# Mutations in an antibody Fv directed at a TusA family sulfurtransferase

The target is a bacterial sulfurtransferase TusA family protein: MSELPDAHVEWDAGRLGCGEVLVMLRSRMRRLAGGQVLKVTVRDLGAPEEMPAWCRMTRRRLLRADHPDYWIEQRQEP

The starting antibody Fv, with each chain numbered sequentially, is: VH: QVQLQESGAELVRPGASVKLSCKASGYTSTSYDSNWVKQRPGQGLEWIGNIDSDDGKTNYNQKFKDKATLTVDKSSNTAYIQLSSPTSEDSAVYYCTRLDGDPVYWGQGTTLTVSA VL: DIQLTQSPALMSASPGEKVTMTCSASSSVSFVYWYQQKPRSSPKPWIYLVDGLASGVPARFSGSGSGTSYSLTISSMEAEDAATYYCQQLSLTSSTFGGGTKLELK

Co-folded model of the target and the binder:
């Protein structure tokens, strides 16, 4: 296994479904400064498809996807 | 303040190709999905397609794949839609939109009128 | 293609009434946006990612839903809320708009 990315904030979403996580993810990411990294744990089996899609659509960089863990970098403000 | 500035209203004859533009100002990002949306008078919104500013890949609504061609000029931060062989059915307001973060930005719309 | 059906197509409400309109998808979707449009104006982003209020949108608006069923709710109607509301689904390769719900002040 390669070295895991450093995370500034960690969030274990517990048993929440991926849809619920995506709704909450927007507000949690907004608390981060540009370049800061959130590690979120999403156990729902939909996460491998939905988490990368959310990152691409919101222009957040997905540094690592290793289900159930995802490392997401907050975008720099324009 | 991010703004999408669309080109001015156009009046064209049937069959005369037309190209509409959408220039972004107010931010430095050149990595985005640019979308185009059509709205005929008194009718709803139709998605035409999108284009990725980084690699130029396009996706089109099947209805428009033989009508519209989307391009971007990343150096000028401008997106374009070209409409081939316009007919009266193409008379509408055309909006550009940009998804490059949480908010979706919309231009003011360009009215295209295709004369009889 | 995914079809979005908005219901009702036309509705009216008096000031203070609770308003709920729906957006139903022909198959499961994840990324749903809502727009408000008034006559002679461009659509305005209103709700993004199902339940996120766009900047400047009053707190009386809310969004909810998952899978094939999504809703926009106004907890207490105000005159300025009269408009047409559109839902939109987004994916990486395609998008669809609903046909709109026109909300009139009664």
């Amino acid at each position: 296994m390669s070295e895991l990315p450093d995370a500034h904030v960690e969030w274990d979403a517990g048993r929440l479904g991926c849809g619920e996580v995506l709704v909450m993810l927007r507000s949690r990411m907004r608390r981060l400064a540009g370049g800061q990294v959130l590690k979120v744990t999403v156990r729902d089996l939909g996460a491998p498809e939905e988490m990368p899609a959310w990152c691409r659509m919101t222009r957040r960089r997905l540094l690592r996807a290793d289900h159930p863990d995802y490392w997401i970098e907050q975008r720099q403000e324009p | 303040q991010v703004q999408l500035q669309e080109s001015g209203a156009e009046l064209v004859r049937p069959g005369a190709s037309v190209k509409l533009s959408c220039k972004a100002s107010g931010y430095t990002s050149t990595s985005y999905d640019s979308n185009w949306v059509k709205q005929r008078p008194g009718q709803g919104l139709e998605w035409i397609g999108n284009i990725d500013s980084d690699d130029g890949k396009t996706n089109y609504n099947q209805k428009f794949k033989d009508k519209a061609t989307l391009t971007v000029d990343k150096s000028s931060n401008t997106a374009y839609i070209q409409l081939s062989s316009p007919t009266s059915e193409d008379s509408a307001v055309y909006y550009c939109t940009r998804l490059d973060g949480d908010p979706v930005y919309w231009g003011q719309g360009t009215t295209l009128t295709v004369s009889a | 293609d995914i079809q979005l059906t908005q219901s009702p197509a036309l509705m009216s409400a008096s000031p203070g009434e609770k308003v709920t309109m729906t957006c139903s998808a022909s198959s499961s979707v994840s990324f749903v946006y809502w727009y408000q449009q008034k006559p002679r104006s461009s659509p305005k982003p209103w709700i993004y990612l199902v339940d996120g209020l766009a900047s400047g949108v009053p707190a009386r608006f809310s969004g909810s839903g998952s899978g094939t069923s999504y809703s926009l709710t106004i907890s207490s109607m105000e005159a300025e809320d009269a408009a047409t509301y559109y839902c939109q689904q987004l994916s990486l390769t395609s998008s669809t708009f609903g046909g709109g719900t026109k909300l009139e002040l009664k």

All structures and binding effects here are computed predictions, and none comes from experiment.

Variant 1. Heavy Gly101Tyr, in CDR-H3, is predicted to weaken binding to the target. The mutation puts a large aromatic ring where there was no side chain and restricts the loop's backbone. Neither the starting design nor the variant can be placed reliably on the target, so contacts cannot explain the loss. The starting design remains the running best.

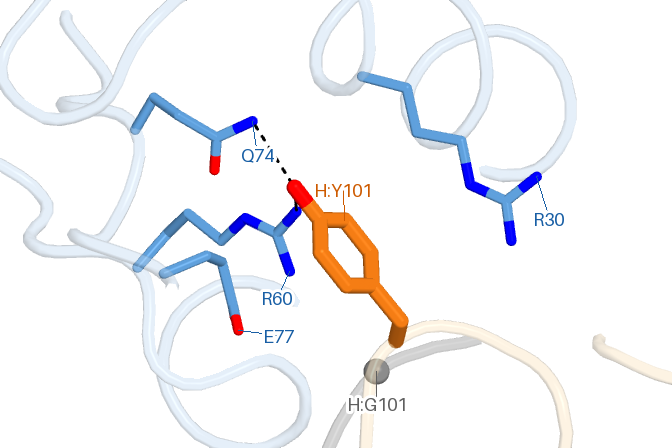
Heavy Gly101Tyr near target Arg30, Arg60, Gln74 and Glu77, with the old binder laid onto the new pose, the old residue in gray, the new in orange and the target's residues in blue. Throughout, dashed lines are the polar contacts of just the one model drawn; the discussion ignores those that don't recur across predictions.

Variant 2. If the binder undergoes heavy Asp33Lys in CDR-H1 and light Ser30Asp in CDR-L1, its complex with the target is expected to form less readily. One mutation turns a negative charge positive, while the other adds a negative charge on the partner chain. The binding mode stays uncertain, and the cost cannot be assigned to either. Both are dropped.

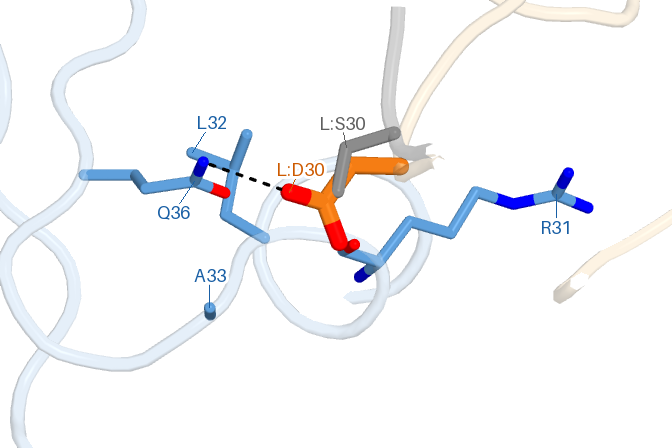
Light Ser30Asp with target Arg31, Leu32, Ala33 and Gln36, the old binder superimposed on the new pose.

Variant 3. With heavy Ser31Asn in CDR-H1 and light Leu92Ile in CDR-L3, predicted engagement of the target wanes. Both changes are chemically modest: a hydroxyl gives way to a larger amide, and a hydrophobic branch moves closer to the backbone. No dependable contacts show which matters, and neither is kept.

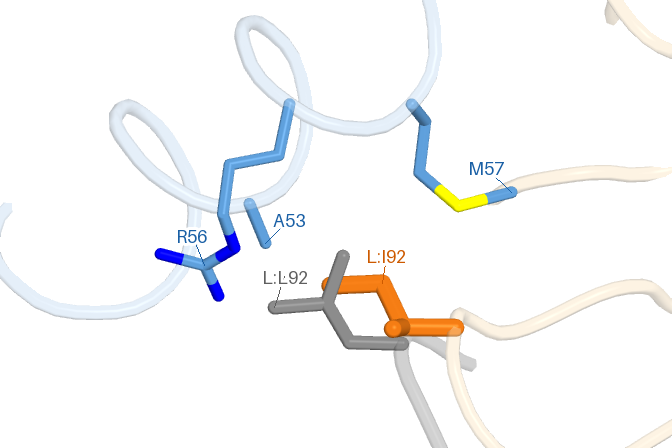
Light Leu92Ile with target Ala53, Arg56 and Met57.

Variant 4. Heavy Leu99Asn in CDR-H3, together with light Gly52Asn in CDR-L2, leaves predicted binding about unchanged. Here the model does settle on an arrangement, in which heavy Asn99 hydrogen-bonds to the backbone of target Met57 and light Asn52 grazes target Arg26. An amide side chain can bond to exposed backbone as leucine cannot, but the pair brings no clear net gain, and the running best stands.

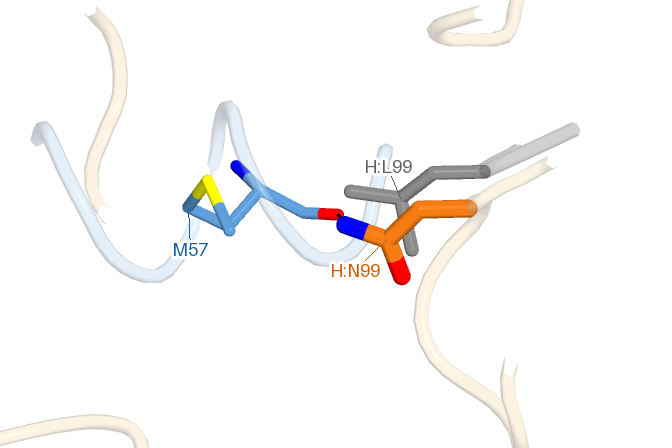
Heavy Leu99Asn with target Met57.

Variant 5. With heavy Gly101Ser in CDR-H3 and light Val32Ile in CDR-L1, the complex is predicted to form less readily. Each mutation adds a little bulk, polar in the first case and hydrophobic in the second. Without a settled structure the cause remains open, and both are discarded.

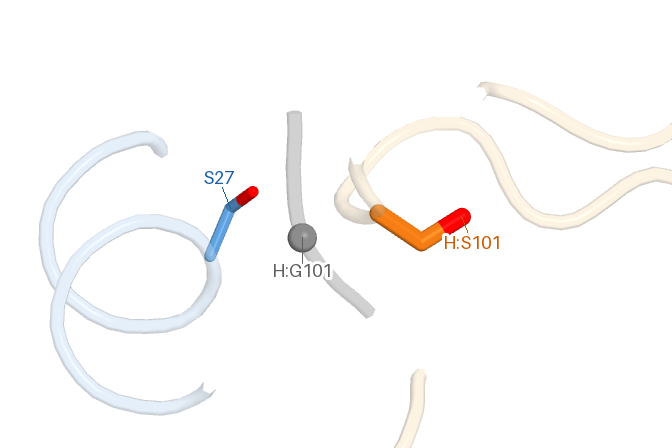
Heavy Gly101Ser with target Ser27, the old binder superimposed on the new pose.

Variant 6. Modelled engagement by the variant carrying heavy Gly101Trp and light Leu90Phe declines. These mutations bring aromatic rings into CDR-H3 and CDR-L3, respectively. Such rings can bury a broad surface when they meet a complementary site, but no well-defined interface emerges here, and neither is carried forward.

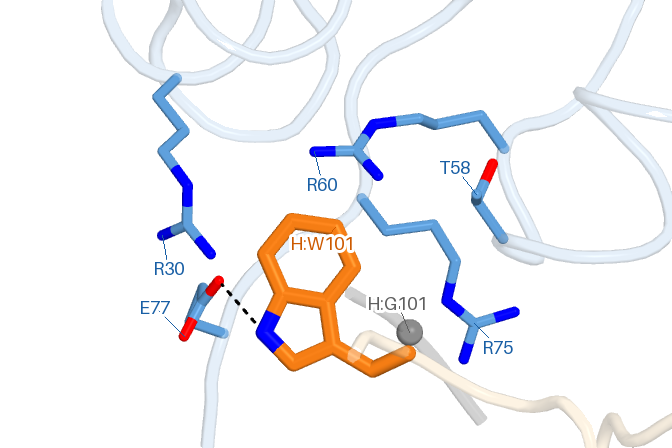
Heavy Gly101Trp with target Arg30, Thr58, Arg60, Arg75 and Glu77.

Variant 7. Heavy Leu99Glu and heavy Asp100Tyr together weaken computed binding. In effect, they move a negative charge one position back along CDR-H3 and exchange an aliphatic side chain for an aromatic one. The placement on the target is too uncertain to show whether charge or shape is responsible, and the pair is dropped.

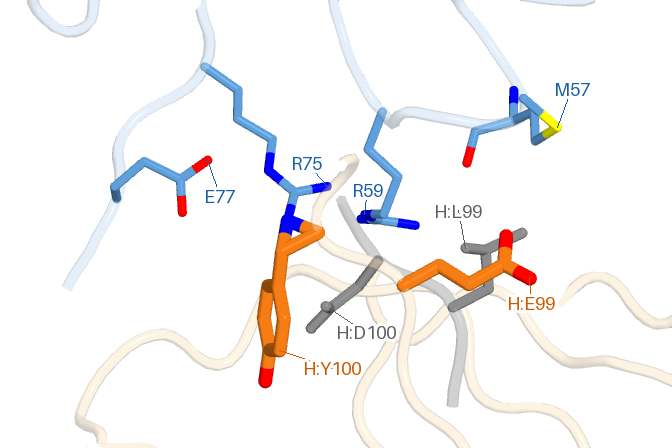
Heavy Leu99Glu and Asp100Tyr with target Met57, Arg59, Arg75 and Glu77.

Variant 8. If the binder undergoes heavy Asp33Tyr alone, its complex is expected to form less readily. This time the loss belongs to a single CDR-H1 position, where a small carboxylate becomes a large, neutral phenol. Either the missing charge or the added bulk could be the cause, and there are no reliable contacts to decide. Heavy Asp33 stays.

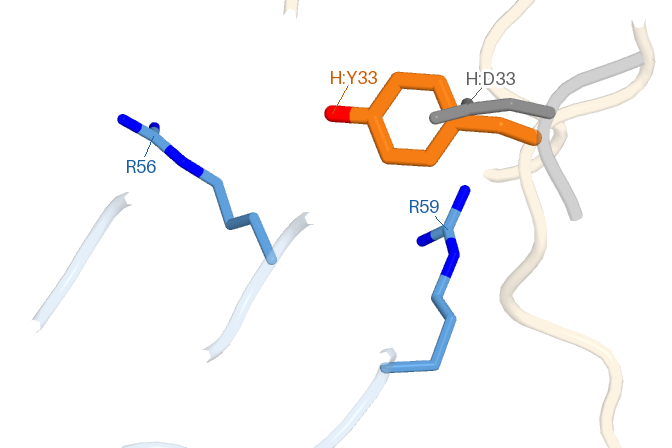
Heavy Asp33Tyr with target Arg56 and Arg59.

Variant 9. When heavy Asp33Tyr is combined with heavy Leu99Thr, predicted engagement again falls below that of the running best. The smaller, polar threonine in CDR-H3 does not rescue the tyrosine in CDR-H1, and the binding mode is still unresolved. Neither mutation is retained.

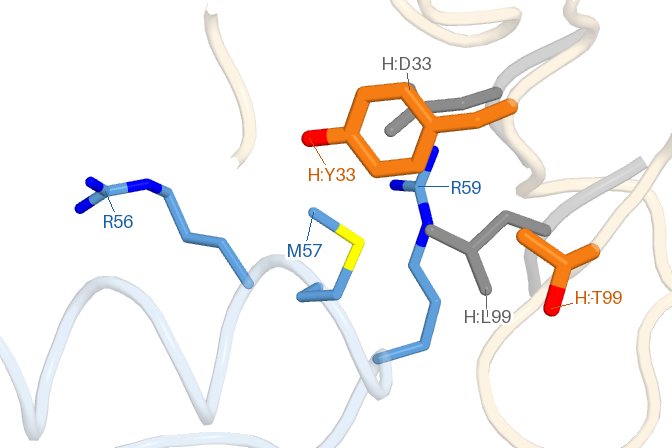
Heavy Asp33Tyr and Leu99Thr with target Arg56, Met57 and Arg59.

Variant 10. Light Ser30Leu and light Phe31Leu are predicted to weaken binding. CDR-L1 loses a hydroxyl and a flat aromatic face in exchange for adjacent leucines. The loop keeps hydrophobic side chains, but no trustworthy structure reveals why these serve it less well. The starting design is still the running best.

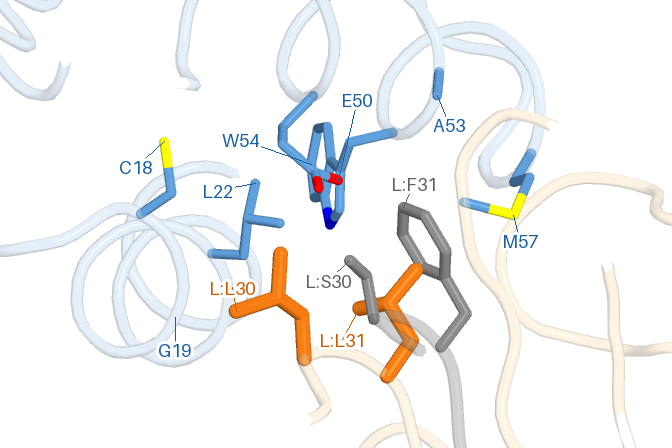
Light Ser30Leu and Phe31Leu with target Cys18, Gly19, Leu22, Glu50, Ala53, Trp54 and Met57.

Variant 11. If the binder undergoes heavy Leu99Met, its complex is expected to form about as readily as before. This variant can be placed on the target, with the methionine in CDR-H3 only brushing target Arg59. Exchanging one hydrophobic side chain for a more flexible one of similar size plausibly adds little when contact is so slight. The mutation is not adopted.

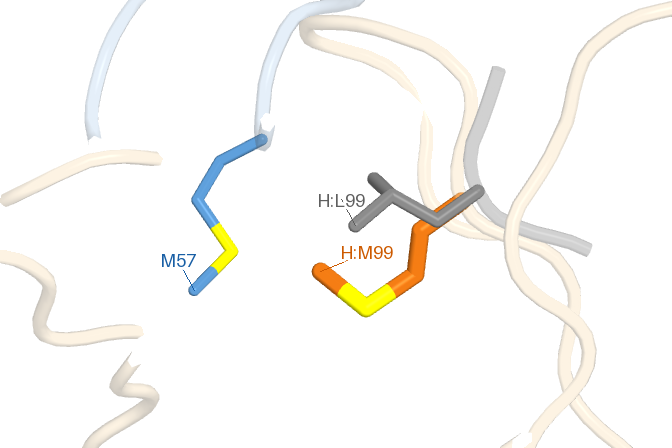
Heavy Leu99Met with target Met57.

Variant 12. Computed engagement of the target by the heavy Asp33Glu variant wanes. Glutamate preserves the negative charge but carries it one methylene farther from the CDR-H1 backbone. This suggests that charge alone does not determine what suits the position, although no firm contacts are available to test the idea. The running best is unchanged.

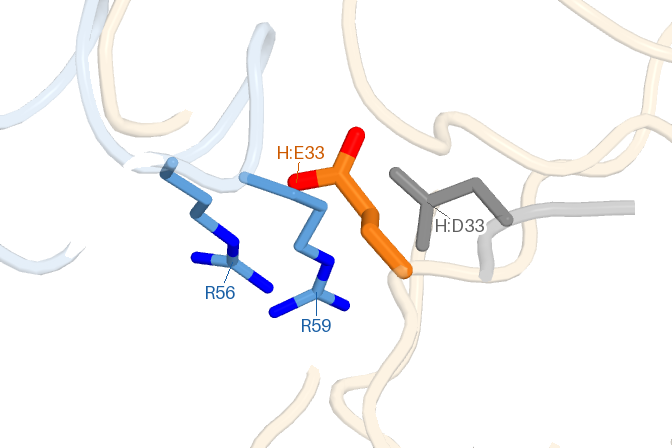
Heavy Asp33Glu with target Arg56 and Arg59.

Variant 13. Heavy Asp33Phe in CDR-H1 and heavy Pro103Tyr in CDR-H3 greatly strengthen predicted binding. Where the starting design has no settled binding mode, heavy Phe33 now lies against target Arg56, Met57 and Arg59, and heavy Tyr103 hydrogen-bonds to target Arg30. An aromatic ring suits both methionine and the flat guanidinium groups of arginines, while replacing proline may let CDR-H3 take a new shape. The earlier loss with tyrosine at heavy position 33 cautions against crediting the ring there, and neither mutation is tested alone. Both enter the new running best.

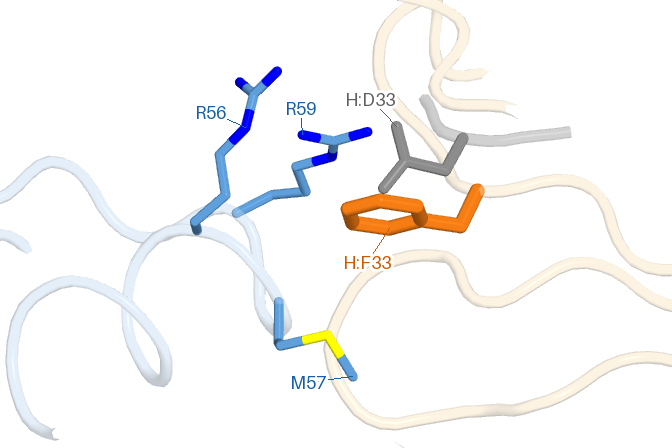
Heavy Asp33Phe with target Arg56, Met57 and Arg59.

Variant 14. If this running best undergoes heavy Ser31Lys in CDR-H1, its complex is predicted to form more readily. The serine both touches and hydrogen-bonds to target Arg59, whereas the lysine keeps only the packing, so the local contacts do not explain the gain. Elsewhere, heavy Asp102 acquires a salt bridge with target Arg30 and a backbone-to-backbone hydrogen bond with target Pro78. Meanwhile heavy Tyr27 leaves that proline, and heavy Asp54 loses its salt bridge with target Arg59. The benefit may therefore come from a shift of the interface toward CDR-H3. Heavy Lys31 is carried forward.

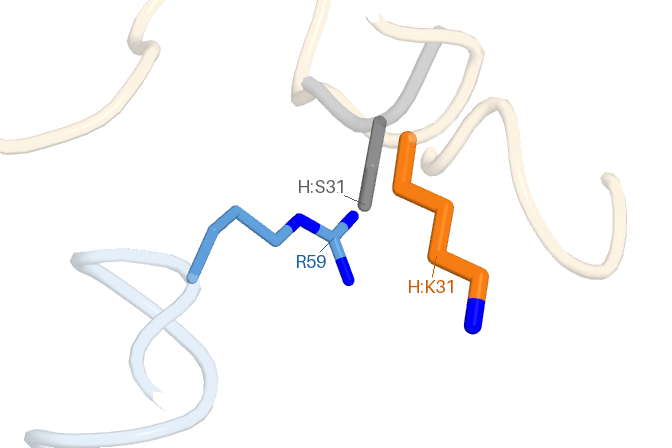
Heavy Ser31Lys with target Arg59.

Variant 15. With heavy Phe33Asp, which restores the original residue, and heavy Gly101Tyr, predicted engagement intensifies. In CDR-H1, the ring's packing against target Arg56, Met57 and Arg59 gives way to salt bridges from the aspartate to both arginines. In CDR-H3, the glycine only skims target Met57, Thr58, Arg60, Arg75 and Pro78. The tyrosine instead nestles against target Arg60, Gln74, Arg75, Glu77 and Pro78, hydrogen-bonds to Gln74, and pairs its backbone with that of target Thr58. Heavy Tyr103 also gains packing and a hydrogen bond with target Glu77, and heavy Tyr27 returns to target Pro78. Heavy Asp102 loses its backbone bond to that proline, and light Ser30 parts from target Leu22. Charge pairing and fuller packing may both contribute, but their shares cannot be separated. Both mutations are kept.

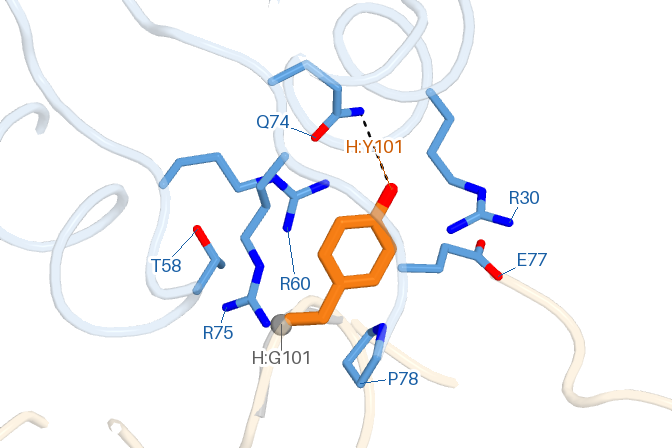
Heavy Gly101Tyr with target Arg30, Thr58, Arg60, Gln74, Arg75, Glu77 and Pro78.

Variant 15 is the best design overall and is predicted to bind far better than the start, from which it differs by heavy Ser31Lys, Gly101Tyr and Pro103Tyr. Its sequence is: VH: QVQLQESGAELVRPGASVKLSCKASGYTSTKYDSNWVKQRPGQGLEWIGNIDSDDGKTNYNQKFKDKATLTVDKSSNTAYIQLSSPTSEDSAVYYCTRLDYDYVYWGQGTTLTVSA VL: DIQLTQSPALMSASPGEKVTMTCSASSSVSFVYWYQQKPRSSPKPWIYLVDGLASGVPARFSGSGSGTSYSLTISSMEAEDAATYYCQQLSLTSSTFGGGTKLELK

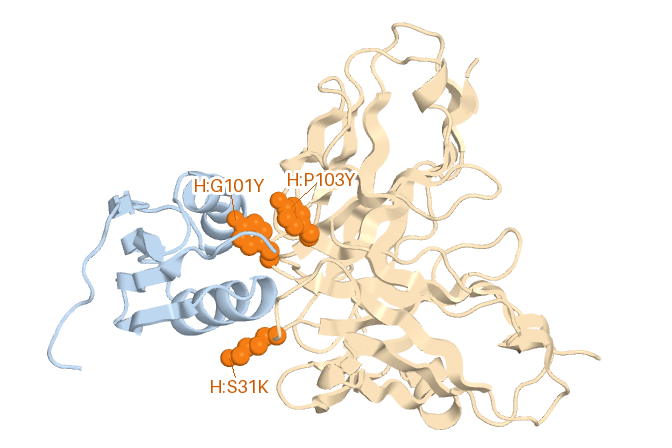
The whole final complex, with the target in pale blue, the binder in pale orange and the side chains that differ from the start as orange spheres.

On this arginine-rich face of the target, the predictions favor a binder that combines carboxylates with aromatic rings. Heavy Asp33 and Asp52 pair with target Arg56 and Arg59, heavy Asp100 with target Arg75, heavy Asp102 with target Arg30 and Arg60, and light Asp51 with target Arg26. Tyrosines at heavy positions 101 and 103 supply packing and hydrogen bonds around the target's C-terminal stretch, and lysine is preferred to serine at heavy position 31, perhaps indirectly. Hydrophobic side chains complete the modelled interface: heavy Leu99, light Phe31 and light Leu92 gather around target Met57, with light Phe31 also meeting target Trp54 and light Val50 meeting target Val23. Many of these roles rest on the final model rather than on isolated mutations.

In the starting background, the predictions disfavor glutamate or tyrosine at heavy position 33, as well as the paired mutations that remove heavy Asp100, light Phe31 or light Leu92. They also argue against adding bulk at heavy position 101 in isolation. Tyrosine there weakens predicted binding on its own, yet belongs to the best design alongside heavy Lys31 and Tyr103, which suggests that it pays only once the surrounding loops are seated on the target.